The target was the Cupin 2 conserved barrel domain-containing protein.

Target sequence: MKKYSLQKMTRGWFIGDFSPACLKTKAAEAGVKLYKKGDYEEAHFHKVATEVTAIISGKAKVNGRRYGAGDILVIEPGECADFLALEDVRTVVIKIPGAPNDKFIKEGPGNAEHCNPHGGKRKPLPRRRL

Starting minibinder: QPYYFYGYSDPQYRRFQRIYRAQARAVRRHGLNLSEELQKYLDKSDEELLEFVRRLPGYQQYIQPLSEEEQRQFLQFLRQYLQR

Structure prediction before any mutation:
């Protein structure tokens, strides 16, 4: 049995095809994210991986909806999500497959206008203006 | 740096986010998406990433005025912002 420290991992990521890692693999990426109250992660998407985010503690707002400890969010490829920490938040994040260089920002008038609505269905969006 | 992310409430994060958005607009006028172009360099050395950043439309306006140390911090921001 080998011991590792989360504090020595790059931004909390401890499994994947990167260094440092506790287990190097292309099958998945796994990490722990720590947020302070008021922290906001811009609307982003992945082209290949499915992201699973479990909220371990705290409360967050994601795509305008509130979630708390015990909630698990499954975010499909091409689905946009932001993240606002309403209090200090801890999450566990798993991405399958472990696709390198897979995180993107949608661009246009207001980044949130290009994110898909929460609820899982995605349609081609017509051009939108503020 | 520890596993902690800088977030919305951090003035330095917000400053670099504004710079990123300005760069993204300048790059978009050339028909490109900045996050897609950066993904080609985020796993490379700091020297390679900085050389790419120096070639971006808008570099002289938005990034060159930063101090040398602030430019290194901006590269760290790009990795935090766009890696995983």
């Amino acid at each position: 049995m080998k011991k590792y420290s989360l504090q020595k991992m790059t931004r909390g990521w401890f499994i994947g095809d990167f260094s440092p890692a506790c287990l190097k693999t292309k099958a998945a990426e796994a990490g722990v994210k720590l947020y302070k109250k008021g922290d906001y992660e811009e609307a982003h998407f992945h082209k290949v991986a499915t992201e699973v985010t479990a909220i371990i503690s705290g409360k967050a707002k994601v795509n305008g909806r509130r979630y708390g400890a015990g909630d698990i969010l499954v975010i499909e490829p091409g689905e946009c999500a932001d993240f606002l920490a309403l209090e200090d938040v801890r999450t566990v994040v798993i991405k399958i497959p472990g696709a390198p260089n897979d995180k993107f920002i949608k661009e246009g008038p207001g980044n949130a206008e290009h994110c898909n609505p929460h609820g899982g269905k995605r349609k081609p969006l017509p051009r939108r203006r503020l | 740096q520890p596993y902690y992310f800088y977030g919305y409430s951090d003035p330095q994060y917000r400053r670099f986010q504004r710079i990123y958005r300005a760069q993204a607009r300048a790059v978009r006028r050339h028909g490109l998406n900045l996050s897609e172009e950066l993904q080609k360099y985020l796993d490379k050395s700091d020297e390679e990433l900085l050389e790419f950043v120096r070639r971006l439309p808008g570099y002289q306006q938005y990034i060159q005025p930063l101090s040398e140390e602030e430019q290194r911090q901006f590269l760290q921001f790009l990795r935090q912002y766009l890696q995983r």

All structures and binding outcomes here are in silico predictions from a model, not measurements.

For the Tyr8Phe/Gln17Ile variant, binding was expected to be weaker than that of the starting design, the first reference. In the binder's N-terminal loop, Phe8 kept the tyrosine's packing against target Asp39 and Tyr40 and added Glu41. In helix 1, Gln17 had hydrogen-bonded to target Glu42, whereas Ile17 made no lasting contact. Losing a donor beside that carboxylate plausibly mattered, although binder Gln83 and Arg84 also lost hydrogen bonds.

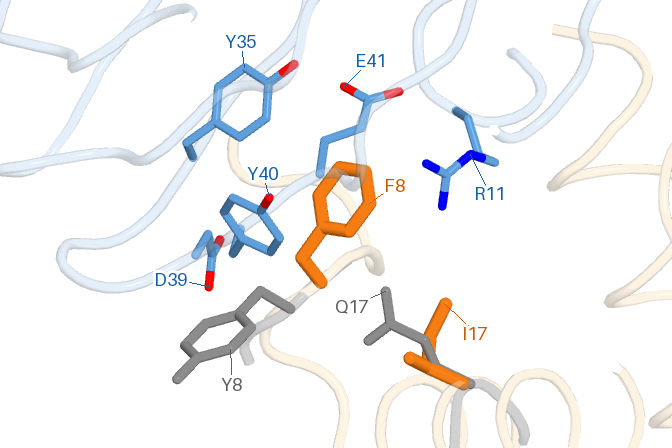
Tyr8Phe/Gln17Ile near target Asp39, Tyr40 and Glu41, with the old binder overlaid on the new pose, old side chains gray, new ones orange and target residues blue. Only one of the repeated predictions is pictured each time, with dashes for its possible hydrogen bonds; the discussion ignores those that don't recur across predictions.

Binding was evaluated for Ser9Ala/Glu36Val, which hurt it in the model. Loop residue Ser9 had only grazed the target, and Ala9 made no steady contact. In helix 2, Val36 still packed against target Phe104 but could not replace the glutamate's salt bridge to Lys47. The pose shifted, and binder Gln80 and Gln83 lost their contacts with target Arg11. Both substitutions were dropped.

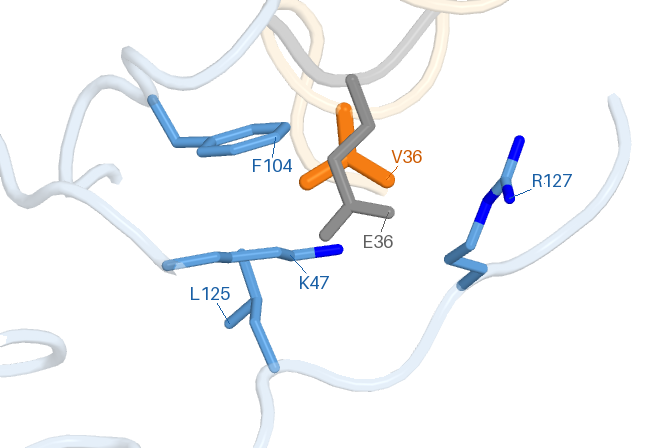
Glu36Val with target Lys47 and Phe104.

The interface of Arg28Val/Glu36His with the target was predicted to be worse than the reference's. Val28, in helix 1, touched target Glu107 without the arginine's salt bridge, and His36 kept Phe104 but lost Lys47. A new hydrogen bond from binder Tyr20 to Glu107 apparently did not make up for the lost charge pairing, and the reference stood.

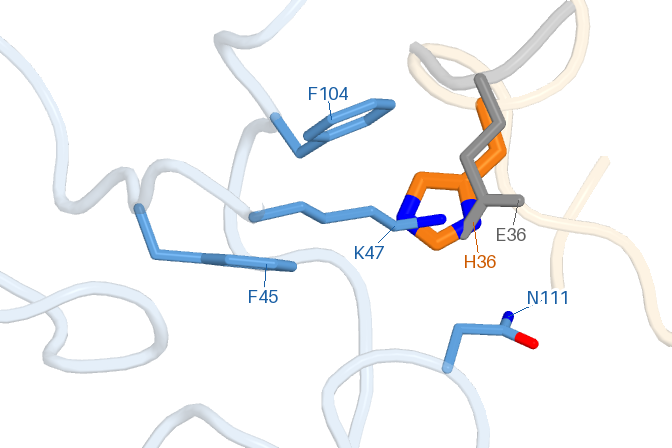
Glu36His with target Phe45, Lys47 and Phe104.

With Gln39Arg/Leu82Arg in the binder, the modelled complex was far less stable, and no reliable pose emerged. Gln39, in helix 2, had lain against target Asn101 and Phe104 and hydrogen-bonded to the Lys103 backbone. Leu82, in helix 5, had packed against target Ile105. Long, charged side chains may fit this stretch poorly, but neither substitution could be blamed alone, and neither was kept.

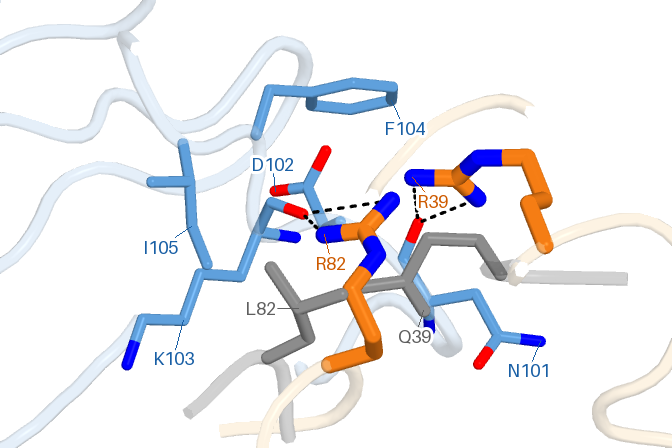
Gln39Arg/Leu82Arg beside target residues Asn101 to Ile105.

The predicted interaction between the target and the Gln17Met/Leu32Glu variant suffered. Met17 only brushed target Glu42 and, like isoleucine, could not supply the glutamine's hydrogen bond. Binder loop position 32 had no steady contact as either residue. This again suggested a need for a donor at 17, and the starting design remained the reference.

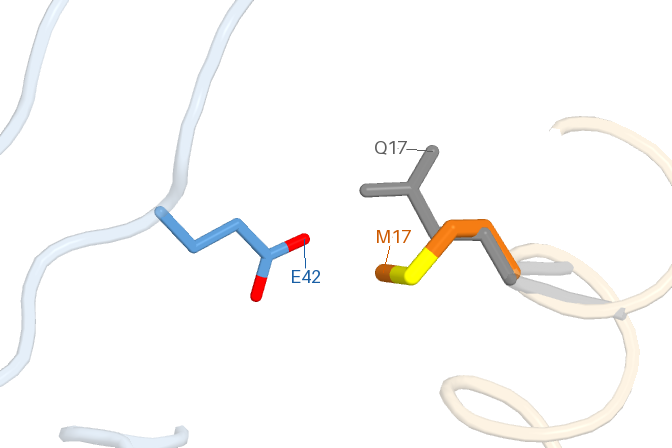
Gln17Met near target Glu42, with the old binder overlaid on the new pose.

For Tyr4Gln/Gly7Tyr, binding was expected to be stronger than the reference's. In the N-terminal loop, Tyr4 had packed against target Lys36, while Gln4 merely grazed Leu34. Gly7 had hardly reached target Asp39, but Tyr7 lay against Arg11, whose long side chain and flat guanidinium suit an aromatic ring. The pose shifted, and binder Tyr6 now packed against target Leu34, Tyr35 and Lys36. The gain may have come from this reseating of the loop as a whole. Both substitutions were carried into the new reference.

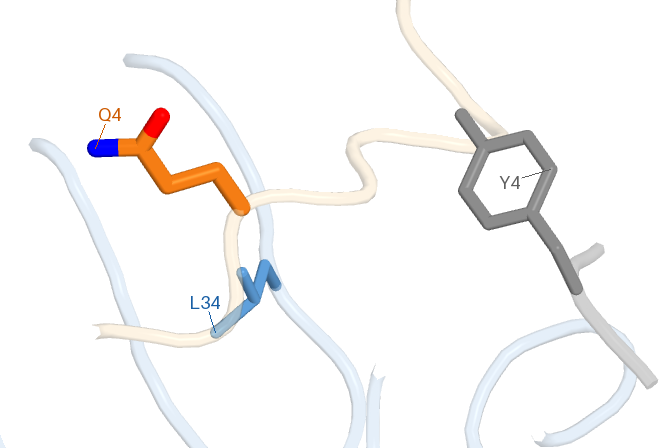
Tyr4Gln near target Leu34, with the old binder overlaid on the new pose.

When Ser35Val/Leu42Gln was evaluated, predicted binding fell sharply, leaving no trustworthy pose. Ser35, in helix 2, had sat against target Phe104 and Ile105 and hydrogen-bonded to the Ile105 backbone. Valine has no hydroxyl, and its branched side chain may crowd so close an approach. Loop residue Leu42 had only skimmed target Asn101, making position 35 the likelier cause. The pair was discarded.

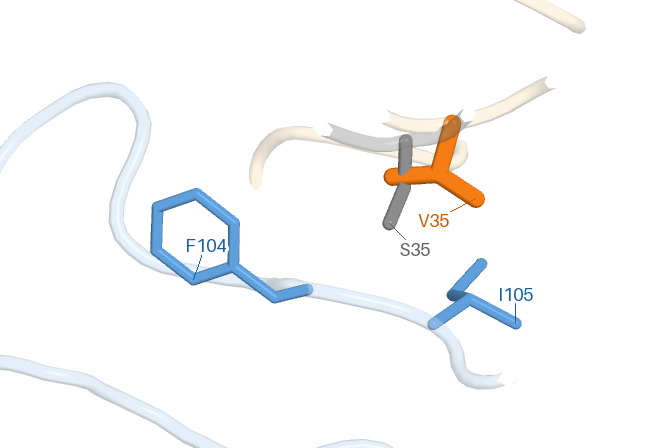
Ser35Val with target Phe104 and Ile105.

The modelled interface of Gln17Tyr/Arg28Lys was better than the reference's. Tyr17 kept the hydrogen bond to target Glu42 and also packed against it, combining a donor with a broad ring. Arg28 had rested on target Gly108 in the reference, whereas Lys28 lay against Glu107. Between them on helix 1, binder Arg21 gained packing on Glu42 and a salt bridge to Glu107. The helix thus seemed better matched to these acidic residues, though the credit could not be divided. This design became the reference.

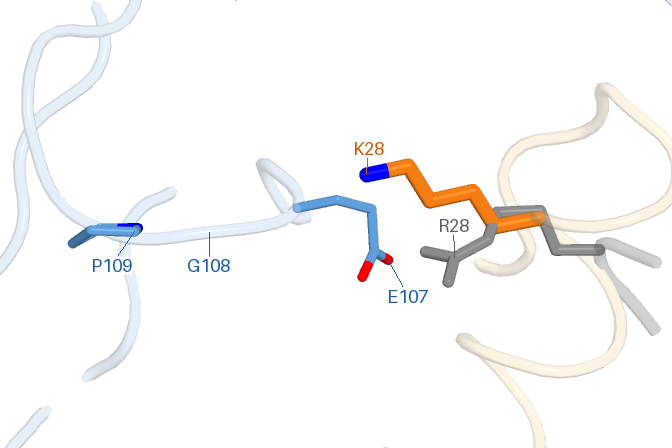
Arg28Lys with target Glu107, Gly108 and Pro109.

Once the binder acquired Lys28Arg/Glu37Leu, the complex was predicted to be less stable. The restored arginine moved from target Glu107 back to Gly108, and binder Arg84 lost its backbone hydrogen bond with target Lys33. Position 37, in helix 2, had no steady contact before or after. The result was consistent with a preference for lysine at 28, but an indirect effect of Leu37 could not be excluded. Lys28 and Glu37 stayed.

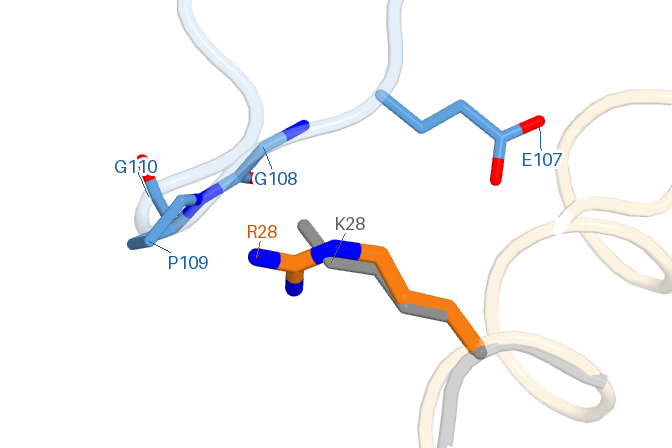
Lys28Arg with target Glu107, Gly108 and Pro109.

The computed interaction of the Pro57Asp/Gln60Val variant with the target weakened. Neither loop position 57 nor position 60 in helix 4 had a lasting target contact in either design, so direct contacts did not explain the result. Removing a proline and putting valine in a helix might have disturbed the binder's own shape. The reference was unchanged.

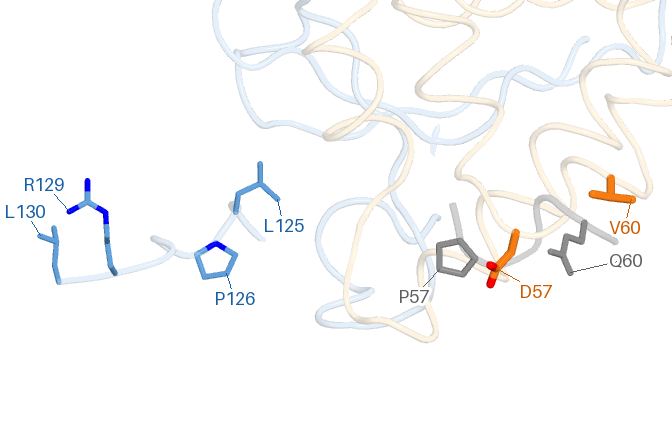
Pro57Asp/Gln60Val with target Leu125, Pro126, Arg129 and Leu130.

For Tyr6Asp/Ser9Lys, the expectation was weaker binding than the reference's. Asp6 formed a salt bridge with target Lys36 but gave up the ring's packing on Leu34 and Tyr35. Lys9 kept the serine's contact with Lys36, hydrogen-bonded to the target's Lys37 backbone and paired with Asp39. Meanwhile, binder Arg14 lost its own bridge to Asp39, and Tyr3 lost its hydrogen bond to the target's Gly12 backbone. The new charge pairs seemed a poor trade for those contacts and were not kept.

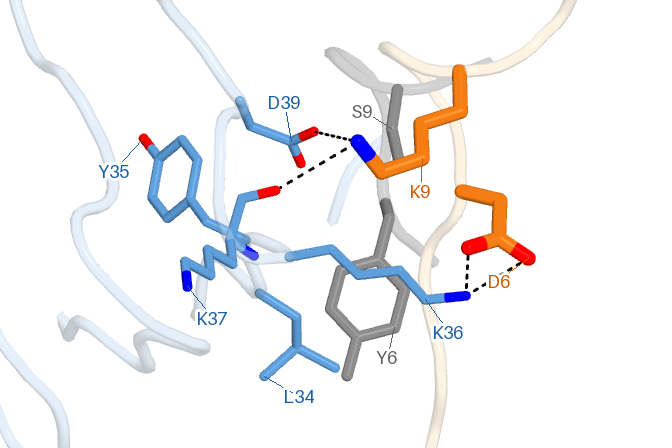
Tyr6Asp/Ser9Lys with target Leu34, Tyr35, Lys36, Lys37 and Asp39.

Binding was modelled for Tyr8Asp/Phe52Tyr, which hurt it badly. Tyr8 had packed against target Tyr35, Asp39 and Glu41 and hydrogen-bonded to Glu41. Asp8 reached the Tyr40 backbone but placed a negative charge beside Asp39, probably a costly exchange on this acidic patch. Binder Tyr3 also came away from target Gly12. Position 52, in helix 3, had no steady target contact, though an effect on the fold remained possible. Both substitutions were dropped.

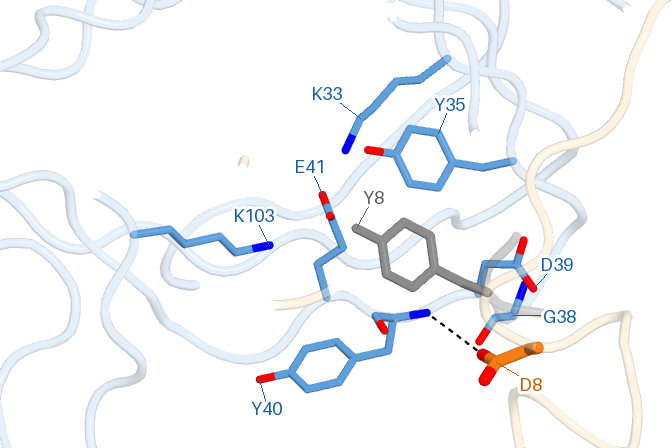
Tyr8Asp with target Tyr35, Asp39, Tyr40 and Glu41.

The interface predicted for Leu82Lys/Arg84His was poorer than the reference's. Lys82 left target Ile105 for Asn101 and backbone hydrogen bonds with Asp102 and Lys103. At the binder's C-terminus, His84 kept the packing on target Trp13 and Phe18 and escaped the like charge of Arg11, but lost the salt bridge to Glu29. The pose shifted, and binder Tyr17 lost its hydrogen bond to target Glu42. The new polar contacts apparently did not compensate, so the reference held.

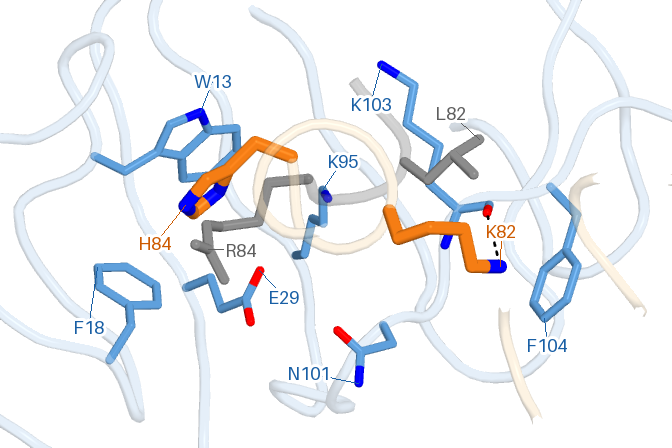
Leu82Lys/Arg84His with target Trp13, Phe18, Glu29, Asn101 and Lys103.

With Tyr3Asp/Glu37Trp, the computed complex was less stable. Binder Tyr3 had nestled among target Leu6, Gln7, Gly12, Val32 and Leu34, hydrogen-bonding to the Gly12 backbone. Asp3 held none of these contacts, as might be expected of a short, charged residue at a largely nonpolar site. Binder Phe5 moved onto Leu6 and Gln7 but left Arg11, and Trp37, like the glutamate, found no target partner. Neither substitution was retained.

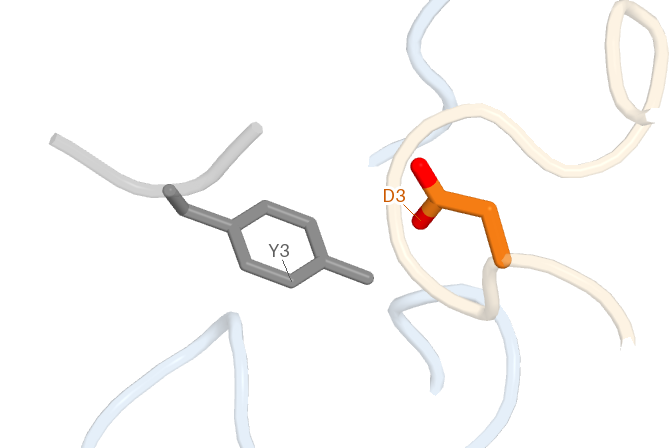
Tyr3Asp with the old binder overlaid on the new pose and no target residue near enough to draw.

The modelled interaction between the target and the Ser9His/Glu37Gly variant suffered greatly. His9 kept the contact with target Lys36 and added a hydrogen bond to Asp39, but binder Tyr3 lost its hold on Val32, Leu34 and the Gly12 backbone. A bulkier residue at 9 may have displaced the loop, and Gly37, though away from the target, may have loosened helix 2. The reference stood.

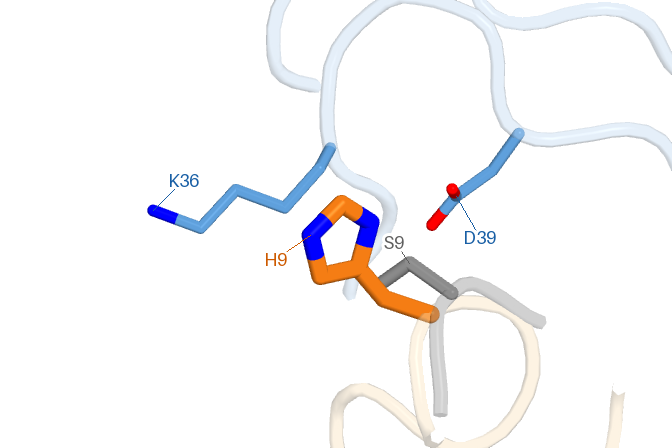
Ser9His with target Lys36 and Asp39.

For Ser9Thr/Gln39Val, binding was expected to be much weaker than the reference's. Thr9 touched target Lys36 as serine had. Val39 still packed against target Asn101 and Phe104 but could not hydrogen-bond to the Lys103 backbone. Binder Tyr3 again lost Gly12 and Val32, so either the missing bond or a disturbed loop could have contributed. The pair was not kept.

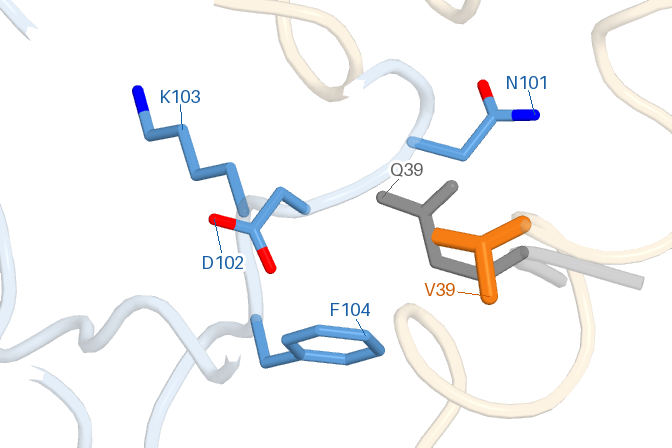
Ser9Thr/Gln39Val shown at position 39, with target Asn101, Lys103 and Phe104.

The best design overall was Tyr4Gln/Gly7Tyr/Gln17Tyr/Arg28Lys, with a confidently modelled interface and predicted binding far better than the starting design's.

Final sequence: QPYQFYYYSDPQYRRFYRIYRAQARAVKRHGLNLSEELQKYLDKSDEELLEFVRRLPGYQQYIQPLSEEEQRQFLQFLRQYLQR

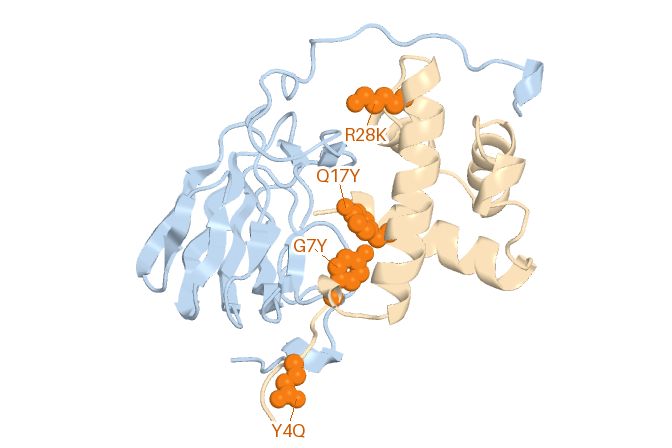
The final complex, with the target pale blue, the binder pale orange and side chains that differ from the start as orange spheres.

Because substitutions came in pairs, the preferences of single positions remained inferences. The predictions favored an aromatic N-terminal loop on the binder: Tyr3 at the target's Leu6, Val32 and Leu34 patch, Phe5 and Tyr7 on Arg11, Tyr6 along Leu34 to Lys36, and Tyr8 by Asp39 and Glu41, with a small serine at 9. On helix 1 they favored donors and positive charges facing target acids, with Arg14 at Asp39, Tyr17 at Glu42, Arg21 at Glu42 and Glu107, and Lys28 at Glu107.

On helix 2, the predictions favored Ser35 and Gln39 to hydrogen-bond to the target's Ile105 and Lys103 backbone, and an acidic Glu36 for Lys47. At the C-terminus they favored a nonpolar Leu82 on target Ile105 and a long, basic Arg84 reaching Trp13, Phe18 and Glu29. They argued against aspartate in place of the loop tyrosines, nonpolar residues in place of the donors at 17, 35 and 39, a positive charge at 82, and new polar contacts gained at the cost of established packing.